The starting design was a 65-residue minibinder that laid its first helix and first strand against a bacterial Pleckstrin homology domain-containing protein from Actinomycetes. All structures and binding effects described here were computed, not measured.

Target sequence: MQGKVVMMATIDIADGGVRVRFSSWERLAVWRDEVVVPSSAIKAVELVEEPVRRTRGGRAGVLISGVLKVGYWGLGTGTRQLVSARRGVPGLRIEIDRAVAGLPFDEVLVSAPNAADLVGVLV

Starting binder: DKSPLEELVELVSEYQDIADIEAVLNVSDYSEDDPELQEAIRKLRELGVTVILVRGILNLDHIAQ

Backbone model:
Amino acid sequence: MQGKVVMMATIDIADGGVRVRFSSWERLAVWRDEVVVPSSAIKAVELVEEPVRRTRGGRAGVLISGVLKVGYWGLGTGTRQLVSARRGVPGLRIEIDRAVAGLPFDEVLVSAPNAADLVGVLV
Amino acid sequence: DKSPLEELVELVSEYQDIADIEAVLNVSDYSEDDPELQEAIRKLRELGVTVILVRGILNLDHIAQ
Repeated sequence: MQGKVVMMATIDIADGGVRVRFSSWERLAVWRDEVVVPSSAIKAVELVEEPVRRTRGGRAGVLISGVLKVGYWGLGTGTRQLVSARRGVPGLRIEIDRAVAGLPFDEVLVSAPNAADLVGVLV
Repeated sequence: DKSPLEELVELVSEYQDIADIEAVLNVSDYSEDDPELQEAIRKLRELGVTVILVRGILNLDHIAQ
């Protein structure tokens, strides 16, 4: 189905920071249209081959076992993760100073087919 | 044109053979009686999805309890 390929989050660079835009259905799981992480709040950026495997702890969102995770992970672990990850799609792990960013999570794990290009610009 | 709920039902339909699908969904934008919401829930459950509905503002500090 044509729309299923475009039902993924996208990552853009904005003024040295990062903007993650979620697809329409993902709003049901992440409770927002987008996240903006200013460069001053970025503690680390890492290319990860399988972001779907980097989640920890309890969750609230959509989980299709072995396929995708969209929502919040890290419940009960002391580290909170905003996740939009797909099996077989590399992505970025972005570590955040949440107080500086004004965000309720410490880490973003987002699959994006262009992740390697983005990490080259950010690092 | 498809609503977020219609997109989710369509996505899940592609994975009918997977036994473990769960969906914790924020439905604050929908009234309890909204026919679109009720139809989406019915379809998801027919597809075997464990569906949990939440309302209100998601605050990670509150769900960590």

Along the binder's helix, P4, L5, L8 and L11 covered a hydrophobic target surface that included W25, L28, V62 and I64, while E7 hydrogen-bonded to the W25 backbone. Binder D20, E22, V24 and N26 paired backbone to backbone with target S65, L63, G61 and L28, respectively. The binder's C-terminal loop reached target W31, Y72, L75 and R80. Each variant was made from the best design at that point, called the template.

## Variant 1: P4V, V24N

With P4V and V24N, the binder's engagement with the target was predicted to be preserved, and the template stayed. Valine sat against target S24 and L28 as proline had. Asparagine lost the packing on target A60 and G61 but kept the backbone hydrogen bond to G61, which may matter more.

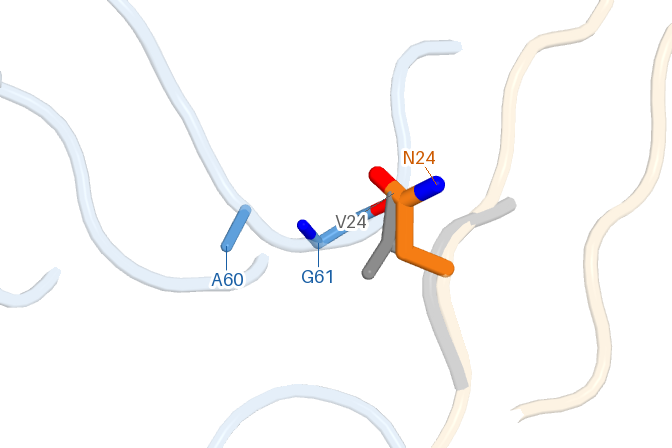
V24N beside target A60 and G61, with the old side chain gray, the new one orange and target residues blue. Here and below, any dashes link polar atoms that lie close in one sampled model; a bond that most other predictions lack is treated as absent in the text.

## Variant 2: L25F, N26E

The L25F, N26E variant performed far worse than the template in the prediction. Phenylalanine gained packing on target L28, but glutamate lost the backbone hydrogen bond to that residue and only grazed target W31. The binder shifted, and its E22 and V24 lost packing on target L63 and G61. Disturbing this end of the strand seemed to unsettle the rest.

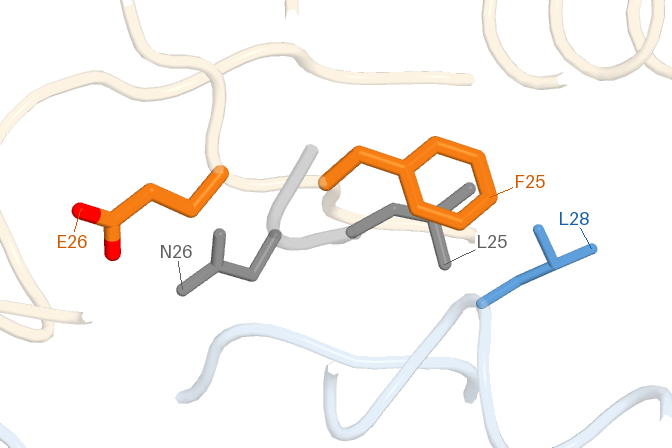
N26E and L25F near target L28, with the old binder laid onto the new pose.

## Variant 3: D1S, E14Q, I63Y

In the model, D1S, E14Q and I63Y left the binder better at binding, and this became the template. Glutamine gained a hydrogen bond to target K4, where glutamate had merely brushed target M1. Tyrosine lay against target A60, whereas isoleucine had met L75. Position 1 made no lasting contact either way, so the other two mutations were likelier contributors, though neither was tested alone.

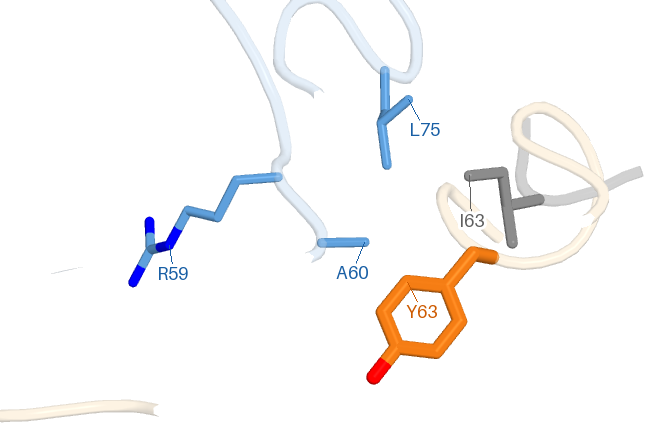
I63Y with target R59, A60 and L75.

## Variant 4: L11F, L25V, L58I

Under L11F, L25V and L58I, interaction with the target was predicted to be disfavoured. Phenylalanine kept leucine's target partners, W25, I64 and L68, while valine gained target L28 and residue 58 moved from target Y72 to W31. Binder L8 came off target V62, perhaps because the larger ring one turn away spoiled the seating of the helix.

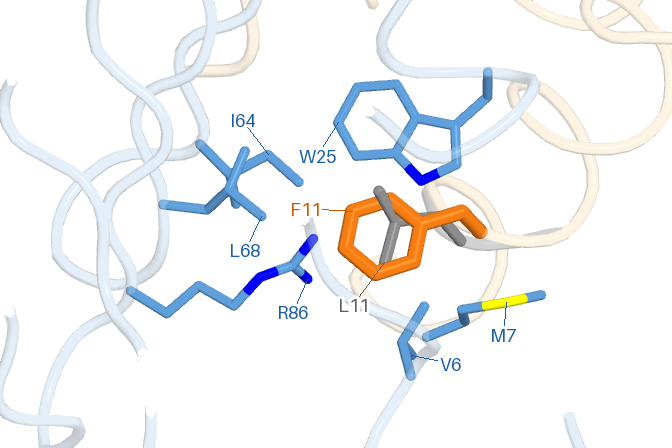
L11F among target V6, M7, W25, I64, L68 and R86.

## Variant 5: V54I, L58S

On taking V54I and L58S, the binder was expected to engage about as well as before, and neither was kept. Serine gave up target Y72, and binder L60 left target R80, but I54 and L60 both picked up target W31. Fresh hydrophobic packing on that indole may have offset the losses.

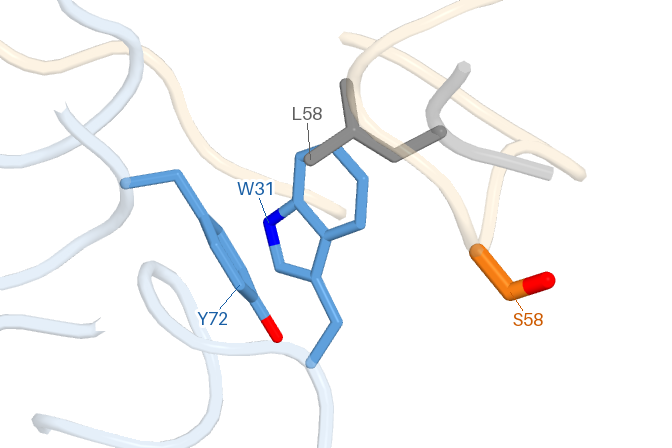
L58S with target W31 and Y72.

## Variant 6: D20L, E22P, Y63H

The D20L, E22P, Y63H variant fared far worse than the template in the calculation. It could not be placed reliably on the target, so only the old contacts offered clues. Binder E22 had made a salt bridge to target R59 and paired with the L63 backbone. Proline has neither a charge nor an amide hydrogen, making it a natural suspect, although D20 on target S65 and Y63 on target A60 were replaced too.

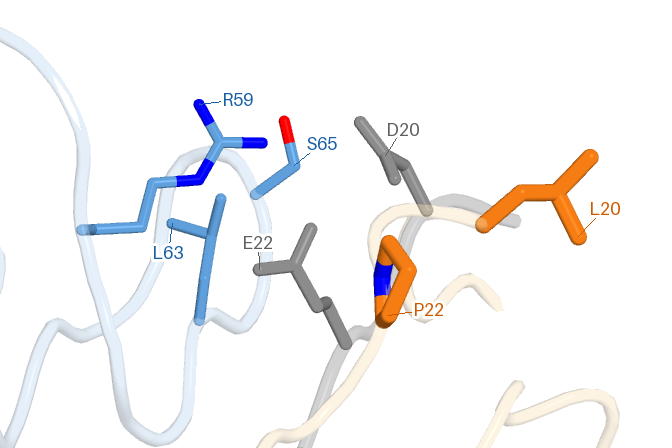
E22P and D20L near target R59, L63 and S65, with the variant laid onto the earlier design's pose.

## Variant 7: P4F, L58M, Y63V

As modelled, P4F, L58M and Y63V made the binder worse at binding. Phenylalanine added target W25 and R27 to proline's contacts, but binder E7 traded its hydrogen bond with the W25 backbone for one with target S24. Methionine met target W31 instead of Y72, and valine scarcely reached target A60. The wider helix contact apparently did not cover these costs.

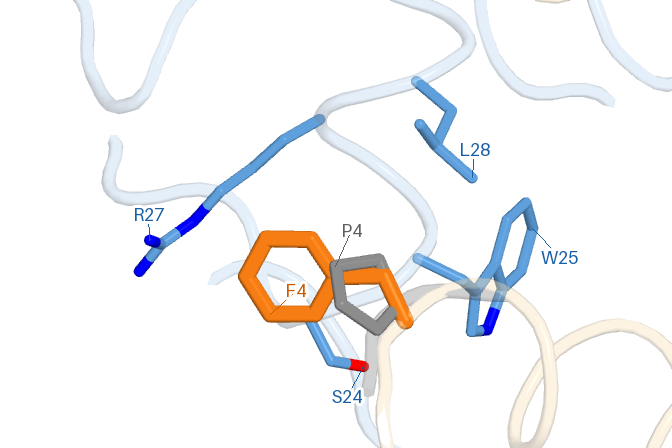
P4F against target S24, W25, R27 and L28.

## Variant 8: L60F, D61I

Under L60F and D61I, the computed interaction was essentially unaffected, and the template stood. Phenylalanine retained target Y72, L75 and R80 and extended to W73 and G74, while isoleucine forfeited the salt bridge to R80. The gain and loss may have cancelled, or both may have been small.

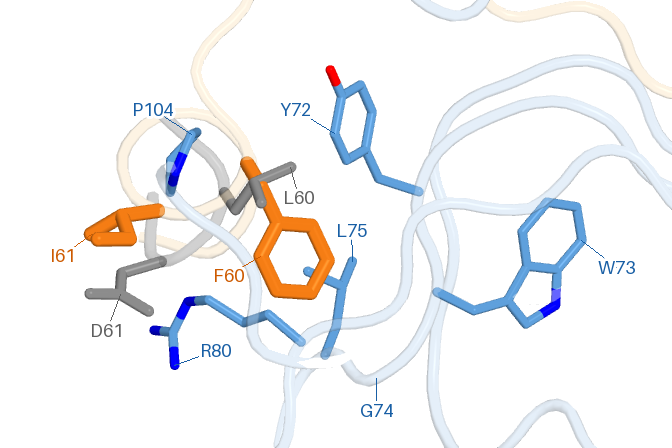
L60F and D61I with target Y72, W73, G74, L75, R80 and P104.

## Variant 9: K2R, E7L, L58D

With K2R, E7L and L58D, predicted engagement was preserved, and the template was unchanged. Leucine exchanged the hydrogen bond to target W25 for nonpolar contact with target M7. Aspartate lost target Y72, and residue 2 stayed free of stable contacts. As in variant 5, a polar residue at 58 seemed tolerable.

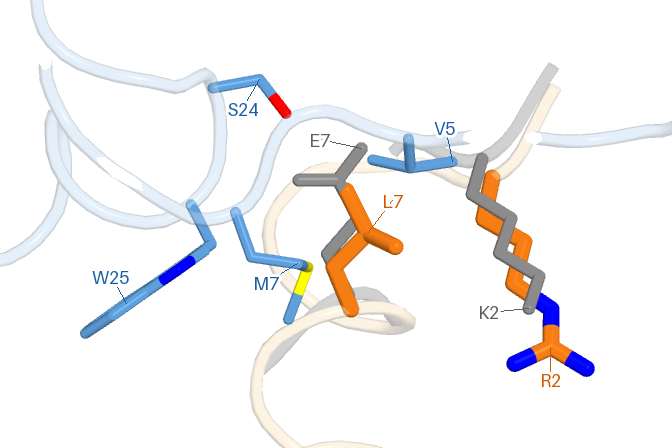
E7L and K2R with target V5, M7, S24 and W25.

## Variant 10: L25Y, N26M

Against the target, the L25Y, N26M variant was predicted to perform far worse than the template. Tyrosine, like leucine, only skimmed target L28 and V62. Methionine lost both the backbone hydrogen bond to target L28 and the packing on W31. This echoed variant 2 and suggested that asparagine helps hold the strand's end in place, though both variants also put an aromatic at 25.

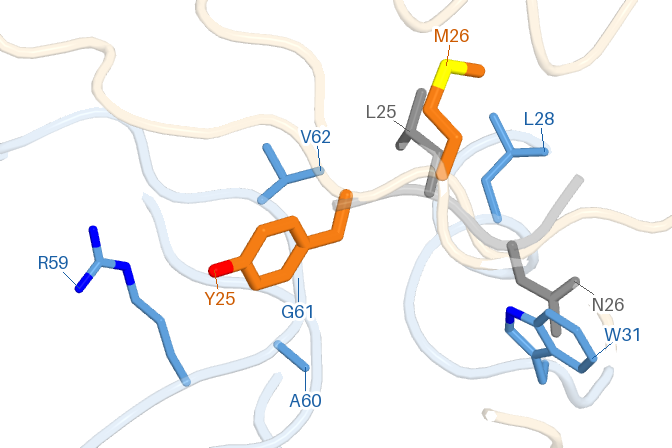
N26M and L25Y with target L28, W31 and R59 through V62.

## Variant 11: E7Y, V24S, L58F

In the model, E7Y, V24S and L58F left the binder poorer at binding. Tyrosine replaced glutamate's hydrogen bond with packing on target M7 and W25. Serine kept valine's contacts with target A60 and G61, though it generally favours strands less. Phenylalanine went to target W31 instead of Y72, and binder A64 lost target L75, so either strand or loop could have borne the cost.

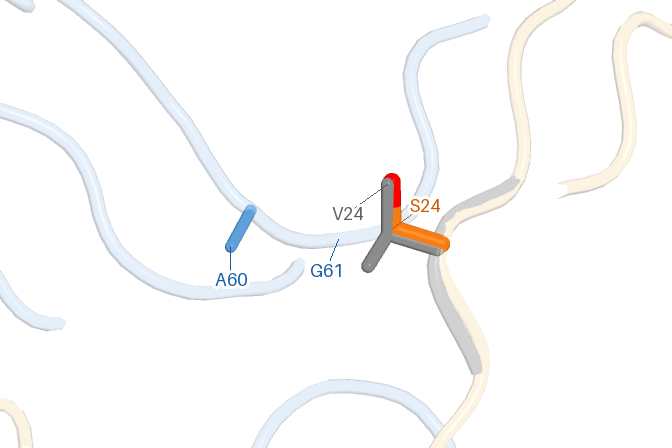
V24S beside target A60 and G61.

## Variant 12: E7Y, I52T

Under E7Y and I52T, interaction was predicted to be favoured, and this became the template. Tyrosine again gave up the hydrogen bond to lie against target M7 and W25, whose thioether and indole are good partners for an aromatic ring. Binder E22, N26 and L58 gained packing on target L63, L28 and A60, respectively.

Residue 52 had no persistent target contact before or after, but could have acted through the fold, so tyrosine cannot take sole credit. The contrast with variant 11 showed how much the accompanying mutations mattered.

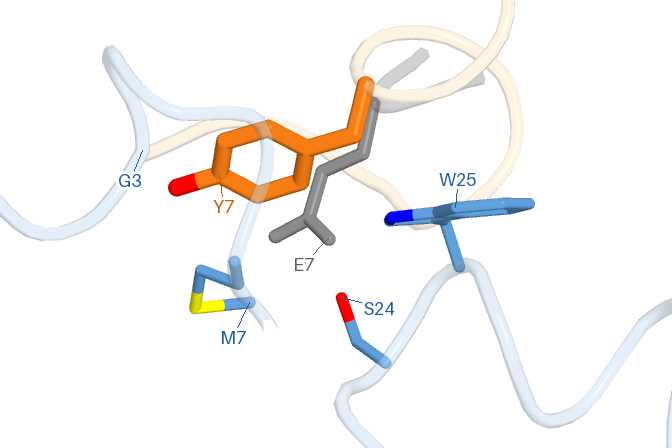
E7Y with target G3, M7, S24 and W25.

## Variant 13: D20I, Q65L

Once the binder took on D20I and Q65L, its predicted engagement was severely impaired. Isoleucine kept the backbone hydrogen bond to target S65 but no longer packed against it, and leucine hardly met target G76. Binder N26 lost packing on target L28, as did L58 on A60 and Y72. A branched hydrophobe may suit the loop entering the strand less well than aspartate, a reading consistent with variant 6.

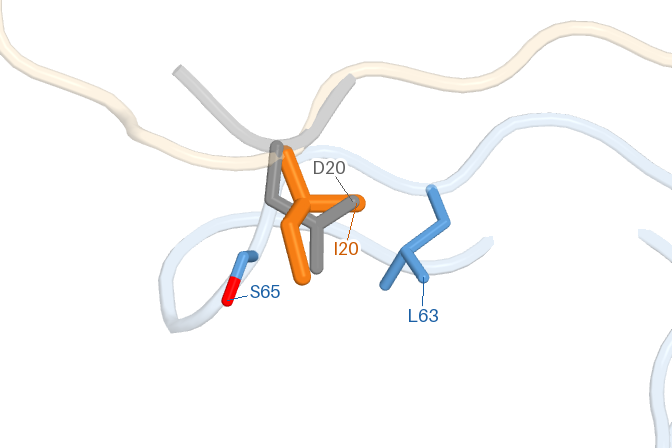
D20I beside target L63 and S65.

## Variant 14: L8F, L60F

The L8F, L60F variant did worse than the template in the prediction. Both rings kept the leucines' target partners, W25 and V62 at position 8, and Y72, L75 and R80 at position 60. Binder D29 gained a salt bridge to target R27, but I18, D20 and N26 lost packing on target I64, S65 and L28. Extra bulk may have eased the strand region away.

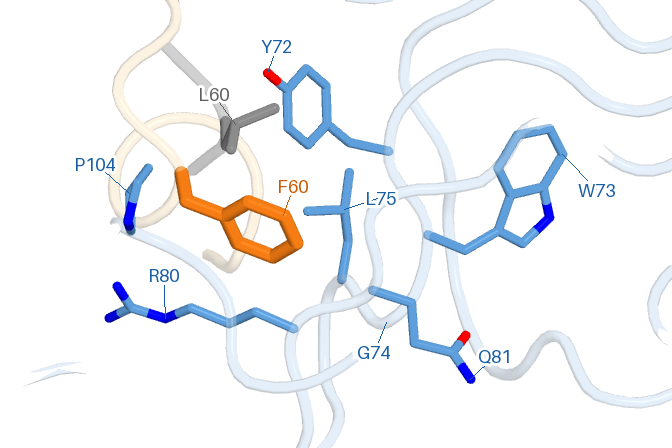
L60F with target Y72 through L75, R80, Q81 and P104.

## Variant 15: Y7E, L8F, L60F

As modelled, Y7E, L8F and L60F left the binder worse at binding. Glutamate recovered its hydrogen bond to the target W25 backbone but surrendered the ring's packing on M7 and W25. The phenylalanines again found no new partners. Binder Y63 replaced A64 on target L75, and the packing that N26 and L58 had gained in variant 12 disappeared, plausibly adding to the decline.

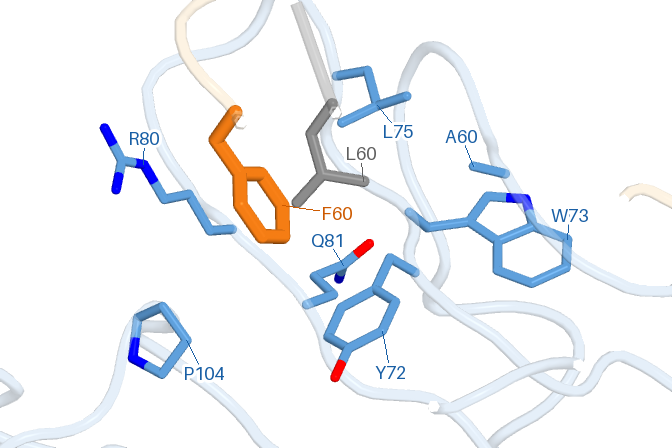
L60F among target A60, Y72, W73, L75 and R80.

## Variant 16: V54L, L60F

Under V54L and L60F, the computed interaction was disfavoured. Residue 54 stayed on target W31, and phenylalanine joined it there, leaving target Y72, L75 and R80. Binder L58 and A64 also lost target A60 and L75, suggesting that the loop had settled into a less useful arrangement.

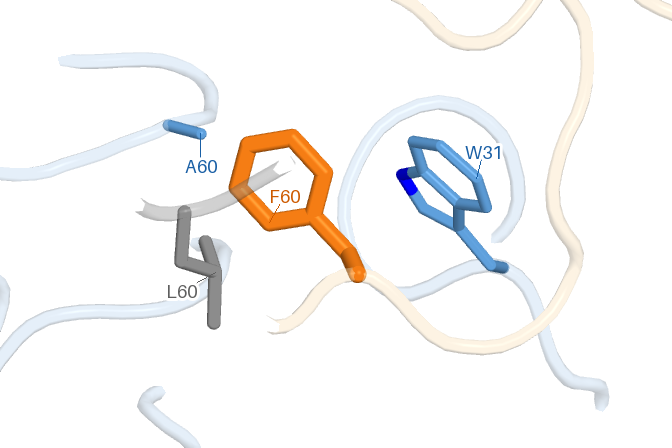
L60F near target W31 and A60, with the old binder laid onto the new pose.

## Variant 17: Y7E, Q38R, L60F

With Y7E, Q38R and L60F, engagement was expected to be impaired. Residue 38, on the second helix, made no stable target contact, and glutamate again swapped aromatic packing for the hydrogen bond to target W25. Phenylalanine added target P104, yet binder N26, L58 and A64 lost packing as in variant 15. L60F was never tested alone, but no combination containing it improved on its template.

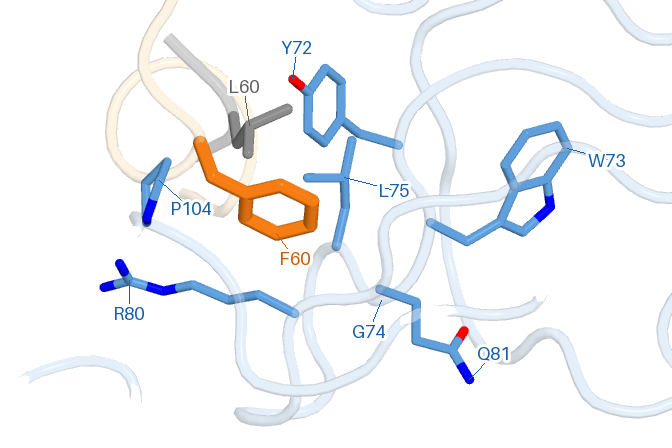
L60F with target Y72 through L75, R80, Q81 and P104, with the old binder laid onto the new pose.

## The best design and what the target wants

Variant 12 was the best design overall, carrying D1S, E7Y, E14Q, I52T and I63Y. It was predicted to bind better than the start, with a confidently modelled interface.

Final binder: SKSPLEYLVELVSQYQDIADIEAVLNVSDYSEDDPELQEAIRKLRELGVTVTLVRGILNLDHYAQ

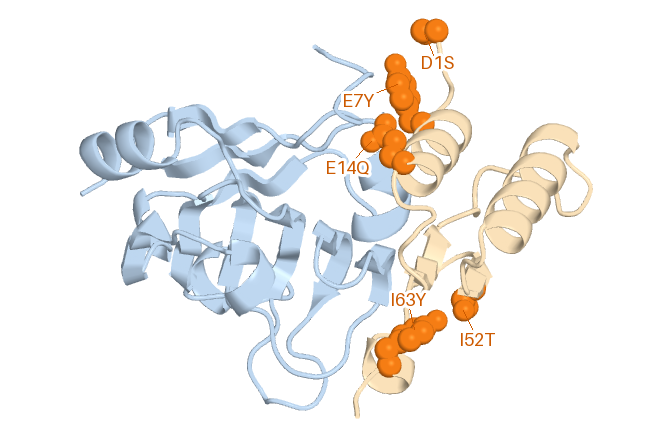
The final complex, with the target pale blue, the binder pale orange and side chains that differ from the start as orange spheres.

The predictions favoured a binder whose positions 20, 22, 24 and 26 paired with the target backbone at S65, L63, G61 and L28. The preferred side chains were aspartate at 20, glutamate at 22 facing target R59, and asparagine at 26 against target W31, while 24 appeared to accept valine or asparagine. Every large predicted loss involved either a hydrophobe at 20 or replacement of N26 alongside an aromatic at 25. Those changes, and proline in the strand, looked the most important to avoid.

On the helix, the predictions favoured leucines at 8 and 11 over the target's W25, V62 and I64, with tyrosine at 7 against target M7 and W25 and glutamine at 14 toward target K4, although those last two arrived with other mutations. In the C-terminal loop, they favoured leucine at 60 on target Y72, L75 and R80, with D61 near R80 and Y63 on target A60, while 58 seemed to tolerate polar residues. No variant with phenylalanine at 4, 8, 11, 25, 58 or 60 improved predicted binding, so added bulk appeared to be worth less than keeping the helix, strand and loop seated together.